# Designing a minibinder against hydroxypyruvate isomerase

Target, hydroxypyruvate isomerase from Pseudomonadota: MPFELSVNLEYMFHEAGERLEDRMAAAARAGFRKVEIFTTGNRDVPSLKAALAETGCELLATVTDPRIALVMADQHDRFREMFAQAAAEAADLGATNIVVPSGIAVPYMKRQPQLDIVATAIGSVVETAQAHGLTILLEPVNTRVDHPGVLFGMTEDAVAVIEKIGSPHIKLLYDVYHSITEREDPFEVLPRVAHLVGHIQIADAPGRGEPGSGQIDWPAILKLIESVGYTGALGLELTPSTTDTAAALTHIRALAA

Starting binder, 63 residues: MSEKEKIAKKLVKINEKIYVILADYLKEKGVSNSDEEKILVKFLMDFGKFLKEVFGEEVKDFF

This is the structural model for those sequences.
Amino acid sequence: MPFELSVNLEYMFHEAGERLEDRMAAAARAGFRKVEIFTTGNRDVPSLKAALAETGCELLATVTDPRIALVMADQHDRFREMFAQAAAEAADLGATNIVVPSGIAVPYMKRQPQLDIVATAIGSVVETAQAHGLTILLEPVNTRVDHPGVLFGMTEDAVAVIEKIGSPHIKLLYDVYHSITEREDPFEVLPRVAHLVGHIQIADAPGRGEPGSGQIDWPAILKLIESVGYTGALGLELTPSTTDTAAALTHIRALAA
Amino acid sequence: MSEKEKIAKKLVKINEKIYVILADYLKEKGVSNSDEEKILVKFLMDFGKFLKEVFGEEVKDFF
């Protein structure tokens, strides 16, 4: 049951300072080889690239800017321009995945038409992602605590878009914390969607802390993830309950070994 | 087109402009999921809910 762990540097190793490069070095010293970040557009990409080379860390994923209203077709040119730049930067950093957030929904439109509009936007950047060797990841995120109003709240929302586009270069990012917080049951959802999964993220619930800080039965969840044939890394995207990130992750590292 | 439908279309366009303005503001602040960001997103959602509740069918097809 071994799973390699990836660490999100936006959330973790803050004790190493504000710079992602310093957090990356701390993660590498703690023995992590895979890291994740959010957008590259507000970052010093050459400096991050040098830090990746120095530490030997692999950048698993970046995230596009979530603040383009994909439910509005007249914003899709802006989206394509932003995506082209974000994809080039992610590829320059050696990333293999790029997350495209859904944006927020508009309550006055039925859900399916909004999903269709967003599918058009995301479908229009598939060739760009493919040209850079990137997999587009669509991540449902919870509306109850962290992302009120987001369009991809339920796993089925992202799945509908993935299936409508029908590209092998678009996959699901299944985040256990978000799924449980949206009141989905991982034991029902994950087996149903496993064939679409490109990445899995974990954090405990409630609280979005490290595994062991909340109420999730992690041995059962790890067994479930293994049982559906997932062999990728598990992305840690969480706020540690203490200021020593490496110590906070001891329990999940032991379970995943 | 009824007068109520004309008003609804105007208010949908205003909502769209507000969304773009807020998105641009939040983009300049970076990728943070701050408390300020959550409040601004909630305002946009509540405006959209107002449009749905008051104008019902008039706004369901406006994009």

The site on the target consists mostly of loops: Asp65 to Met72, Ile104 to Lys110, and Asp146 to Gly149. Gln75, Arg78 and Pro113 contribute from helices. Every structure and change in binding described here comes from a computational prediction, and none is measured.

Each design adds mutations to the best design so far, initially the starting binder, and is compared with it. Mutated residues always belong to the binder.

## Design 1

What happens with Asn15 to Asp and Lys52 to His? Asn15 grazes the target's Tyr108, while Lys52 rests against its Pro107 and Tyr108.

Result: The pair is predicted to be deleterious, and the binder has no reliable placement. Histidine may lack lysine's reach, though the new charge at 15 could also be responsible.

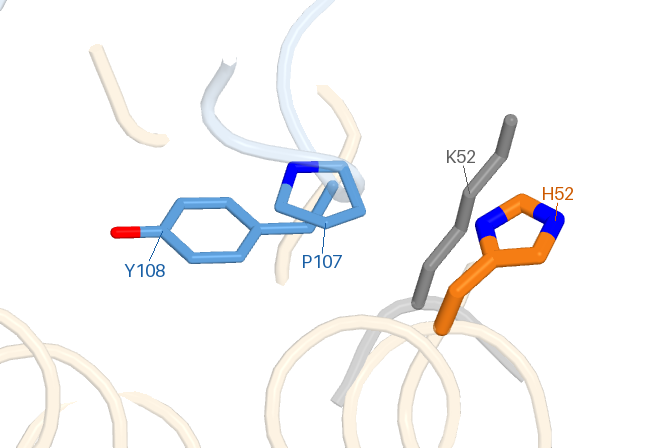
Lys52 to His beside Pro107 and Tyr108, with the old side chain gray, the new one orange and target residues blue. These views use one predicted model apiece and draw its polar contacts as dashes; a bond that most other predictions lack is treated as absent in the text.

## Design 2

Gly48 lightly brushes the target's Pro107 and Tyr108, and Phe63 lies against its Met109. How do Gly48 to Ala and Phe63 to Leu fare?

Result: The modelled interface deteriorates, leaving the binding mode uncertain. Leucine may cover the methionine less well than an aromatic ring does.

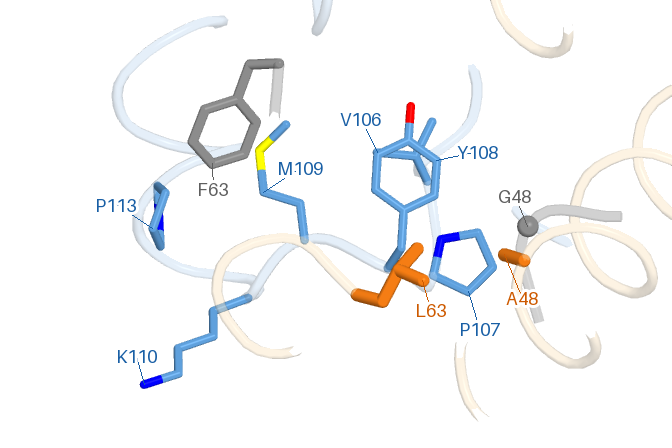
Phe63 to Leu and Gly48 to Ala, overlaid on the earlier pose near target Pro107, Tyr108 and Met109.

## Design 3

What follows from Glu16 to Asn and Gly48 to Tyr? Glu16 leans on the target's Met72, and Gly48 just reaches its Pro107 and Tyr108.

Result: These mutations are expected to hurt, and no dependable pose emerges. Asparagine may be too short, or tyrosine too bulky.

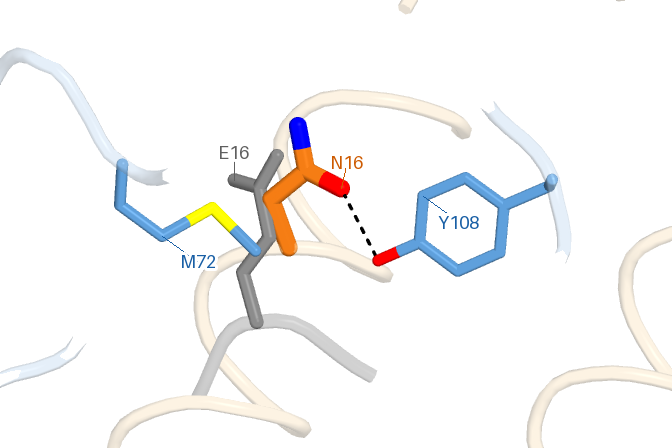
Glu16 to Asn near target Met72 and Tyr108.

## Design 4

Glu16 contacts the target's Met72, whereas Lys38 has no consistent partner. What do Glu16 to Ile and Lys38 to Trp do?

Result: The predicted effect is deleterious, with the binder's position unresolved. Branched isoleucine may fit poorly where a flexible side chain sat, but tryptophan's share is unknown.

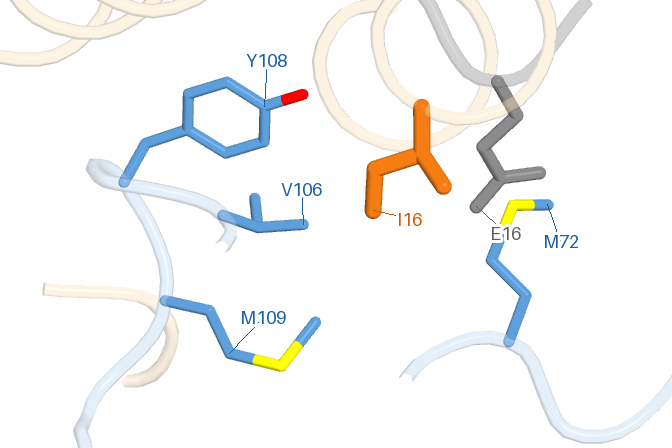
Glu16 to Ile near target Met72, Val106 and Tyr108.

## Design 5

How does the interface respond to Lys52 to Met and Lys60 to Arg? Lys52 lies on the target's Pro107 and Tyr108, and Lys60 makes no lasting contact.

Result: It deteriorates in the model, which finds no convincing arrangement. Both substitutions roughly preserve shape, and the contacts offer no clear explanation.

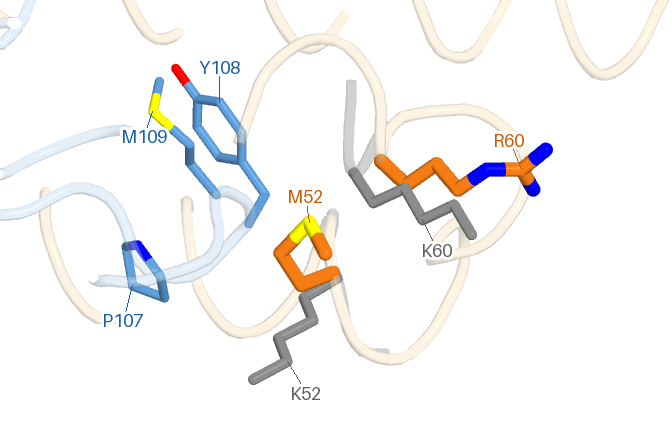
Lys60 to Arg and Lys52 to Met, overlaid on the earlier pose near target Pro107, Tyr108 and Met109.

## Design 6

Ala23 sits against the target's Arg67, while Lys27 touches its Asp65 and lies near the like-charged Arg78. What comes of Ala23 to Val and Lys27 to Leu?

Result: The combination is expected to hurt, and its docking is uncertain. Leucine removes possible repulsion from Arg78 but also any attraction to Asp65, and valine may crowd Arg67.

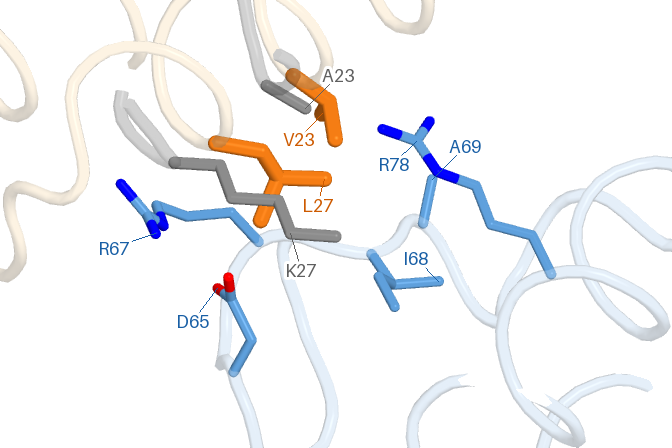
Lys27 to Leu and Ala23 to Val near target Asp65, Arg67 and Arg78.

## Design 7

What about Lys27 to Arg with Glu37 to Met? Lys27 lies near the target's Asp65 and Arg78, and Glu37 forms a salt bridge with its Arg67.

Result: The modelled interface deteriorates and loses its defined pose. Methionine cannot form that salt bridge, which is one plausible cause.

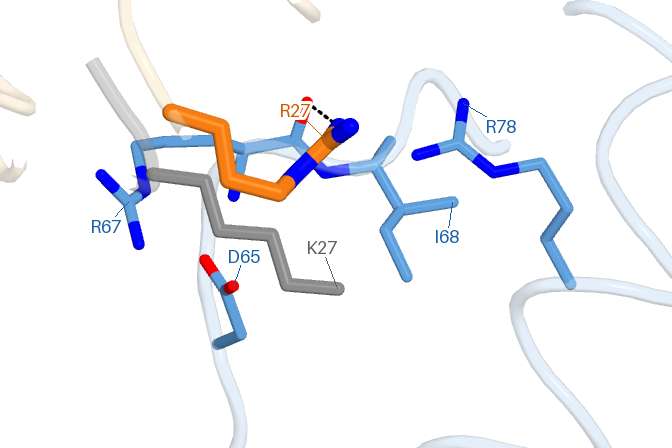
Lys27 to Arg near target Asp65, Arg67 and Arg78.

## Design 8

Glu16 rests on the target's Met72, and Asn33 skims its His147. What is the effect of Glu16 to His and Asn33 to Asp?

Result: They are predicted to be deleterious, with no trustworthy placement. A rigid ring may suit position 16 poorly, or the added negative charge may interfere.

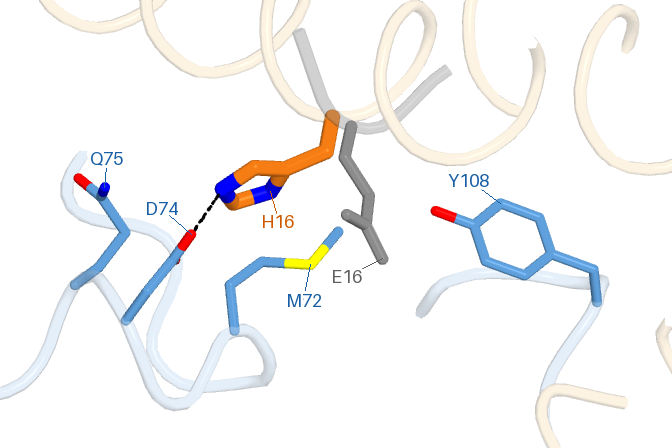
Glu16 to His near target Met72, Gln75 and Tyr108.

## Design 9

How do Val20 to Ala and Lys27 to Tyr fare? Val20 meets the target's Gln75, and Lys27 touches its Asp65, close to Arg78.

Result: This pair is expected to hurt, leaving the pose unsettled. Alanine offers less packing surface, and tyrosine cannot complement the charge of Asp65.

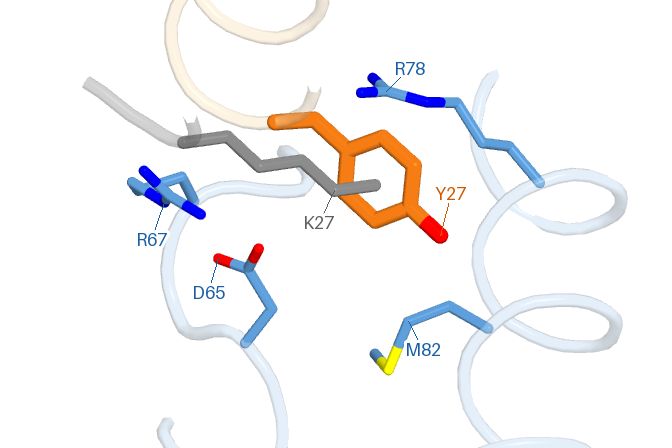
Lys27 to Tyr near target Asp65, Arg67 and Arg78.

## Design 10

Glu16 touches the target's Met72, while Val59, in the binder's third helix, has no regular partner. What happens with Glu16 to Gln and Val59 to Ile?

Result: The modelled interface improves, making this the best design so far, and both mutations carry forward. Gln16 keeps the Met72 contact, Ile59 reaches the target's Tyr108, and the binder's Lys38 gains a hydrogen bond to the backbone of target Val145.

Glutamine preserves glutamate's length without its charge, and isoleucine's extra carbon may close a gap. Either could account for the gain.

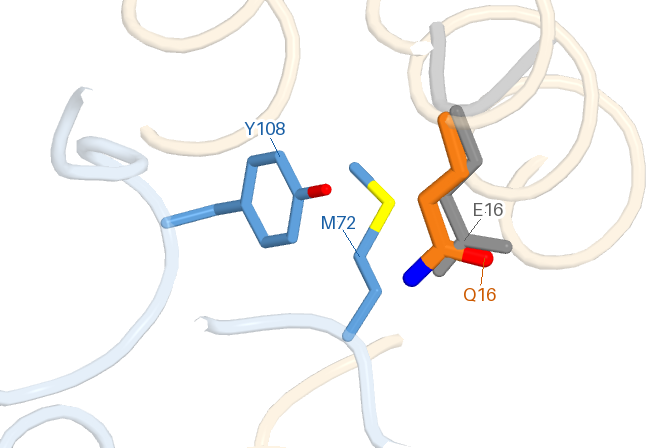
Glu16 to Gln near target Met72 and Tyr108.

## Design 11

What do Met45 to Leu and Leu51 to Gly do? Met45 now lies against the target's Pro107 and Gly149, and Leu51 against its Tyr108.

Result: They are predicted to be strongly deleterious, with no reliable binding mode. Glycine removes a hydrophobic contact and may loosen the second helix, while leucine has less reach than methionine.

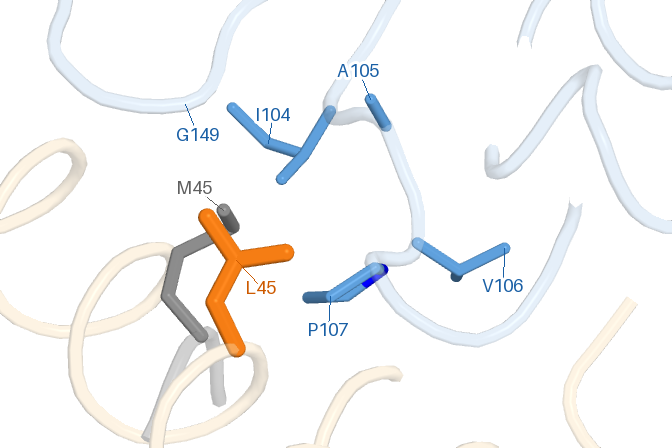
Met45 to Leu, overlaid on the earlier pose near target Pro107 and Gly149.

## Design 12

Tyr19 nestles among the target's Ala69, Met72, Ile104 and Val106 and hydrogen-bonds to the Ile104 backbone. Asp24 forms a salt bridge with the target's Arg78. What follows from Tyr19 to Ala and Asp24 to Gly?

Result: The modelled interface deteriorates sharply, and the pose becomes indeterminate. Removing both a well-packed ring and a charge pair probably costs two anchors at once.

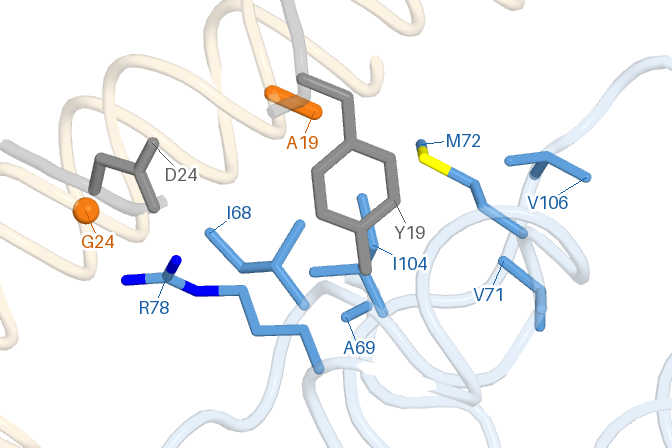
Tyr19 to Ala and Asp24 to Gly near target Ala69, Met72, Arg78 and Ile104.

## Design 13

How about Asn15 to Ser and Tyr19 to Phe? Asn15 now hydrogen-bonds to the target's Tyr108, and Tyr19 to its Ile104 backbone while packing against the surrounding side chains.

Result: The pair is expected to hurt badly, and the binder cannot be placed with confidence. Phenylalanine keeps the ring but lacks the hydroxyl, and serine is shorter than asparagine, so both hydrogen bonds may be lost.

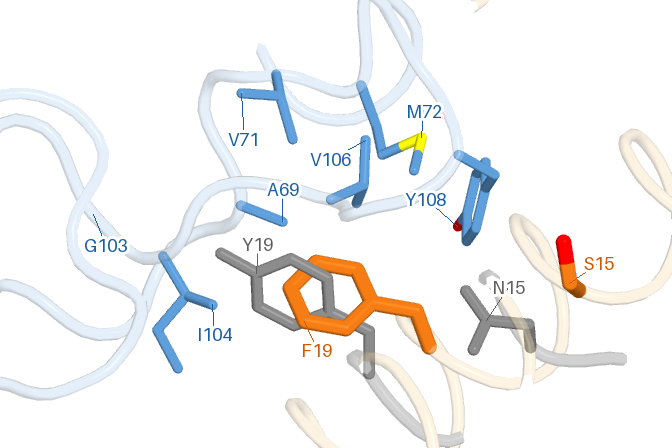
Tyr19 to Phe and Asn15 to Ser near target Met72, Ile104 and Tyr108.

## Design 14

Lys38 hydrogen-bonds to the backbone of the target's Val145, and Gly48 only skims its Pro107 and Tyr108. What comes of Lys38 to Arg and Gly48 to Asp?

Result: The prediction is strongly deleterious, without a settled pose. Arginine's broader tip may not reproduce the backbone bond, though this design alone cannot separate the two mutations.

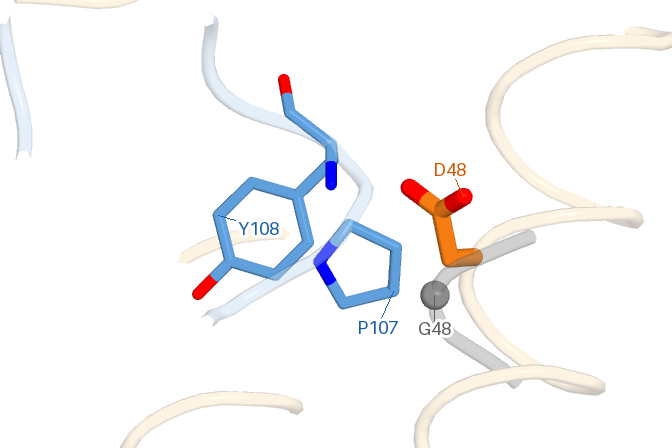
Gly48 to Asp beside target Pro107 and Tyr108.

## Design 15

What is the effect of Gln16 to Glu and Lys38 to Val? Gln16 rests on the target's Met72, and Lys38 bonds to its Val145 backbone.

Result: The modelled interface deteriorates greatly, and its geometry is uncertain. Valine's side chain cannot hydrogen-bond, and the restored charge at 16 may add to the cost.

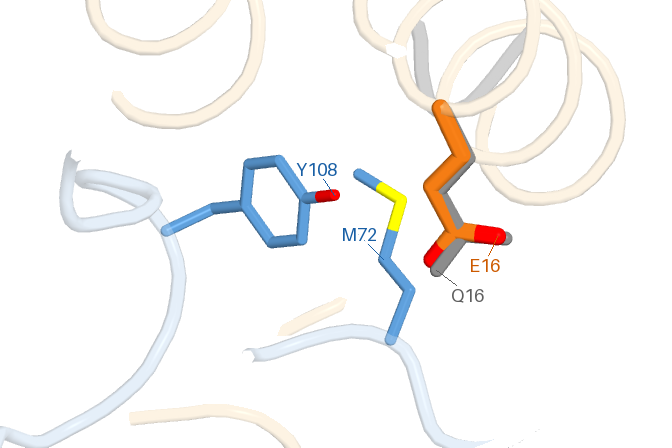
Gln16 to Glu near target Met72 and Tyr108.

## Design 16

Glu36 has no stable partner, and Gly48 grazes the target's Pro107 and Tyr108. How do Glu36 to Ser and Gly48 to Asp fare?

Result: They are predicted to be strongly beneficial, and both are kept. Asp48 presses against Pro107 and Tyr108, while Ser36 just brushes the target's Arg67.

The binder also shifts. Its Gln16 gains a hydrogen bond to Tyr108, and its Leu44 meets the target's Ile104 and Val106. Asn15 loses its bond to Tyr108, and Tyr19 loses both its Ile104 backbone bond and its Val106 contact.

Aspartate may fill space that glycine left empty. Yet Design 14 also contains Asp48, so the outcome depends on its companion: Arg38 may be harmful, Ser36 helpful, or both.

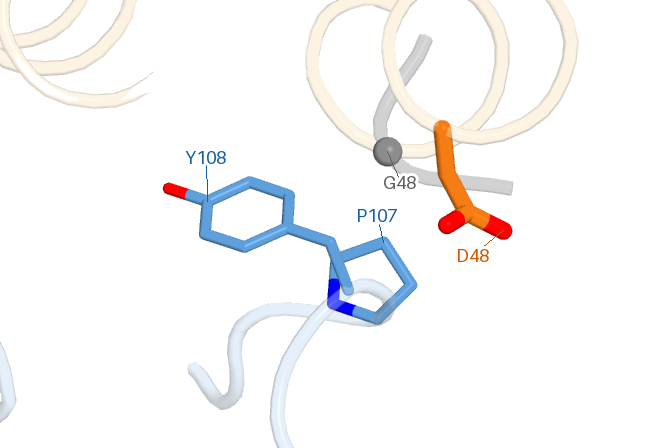
Gly48 to Asp beside target Pro107 and Tyr108.

## What this target wants from a binder

Design 16 is the best overall, carrying Glu16 to Gln, Glu36 to Ser, Gly48 to Asp and Val59 to Ile. Its modelled interface is confidently placed and far better than the starting one.

Final binder: MSEKEKIAKKLVKINQKIYVILADYLKEKGVSNSDSEKILVKFLMDFDKFLKEVFGEEIKDFF

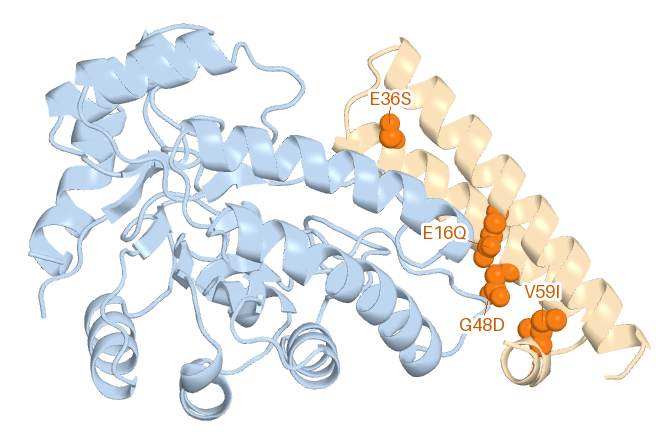
The final complex, with the target pale blue, the binder pale orange and side chains that differ from the start as orange spheres.

The predictions favor broad, largely hydrophobic coverage of the target's loop from Ile104 to Met109. The binder's Val12, Phe47, Asp48, Leu51 and Lys60 surround Tyr108. Its Val41, Leu44 and Met45 cover Ile104, Val106 and Pro107, and its Phe63 meets Met109. On the binder's first helix, they favor tyrosine at 19 against the target's Ala69, Met72 and Ile104, and a long, neutral, polar glutamine at 16 that spans Met72 and Tyr108.

Complementary charges complete the modelled interface: binder Asp24 with target Arg78, Lys27 with Asp65, and Asp61 with Lys110. The binder's Asn33 and Val31 backbone hydrogen-bond to target Arg67, and its Lys60 to the target's Pro107 backbone.

The predictions argue against shrinking the packing residues at 19, 20, 51 and 63, removing the charges at 24 and 27, or replacing Lys38. Because every mutation comes paired with another, these preferences remain inferences about individual positions.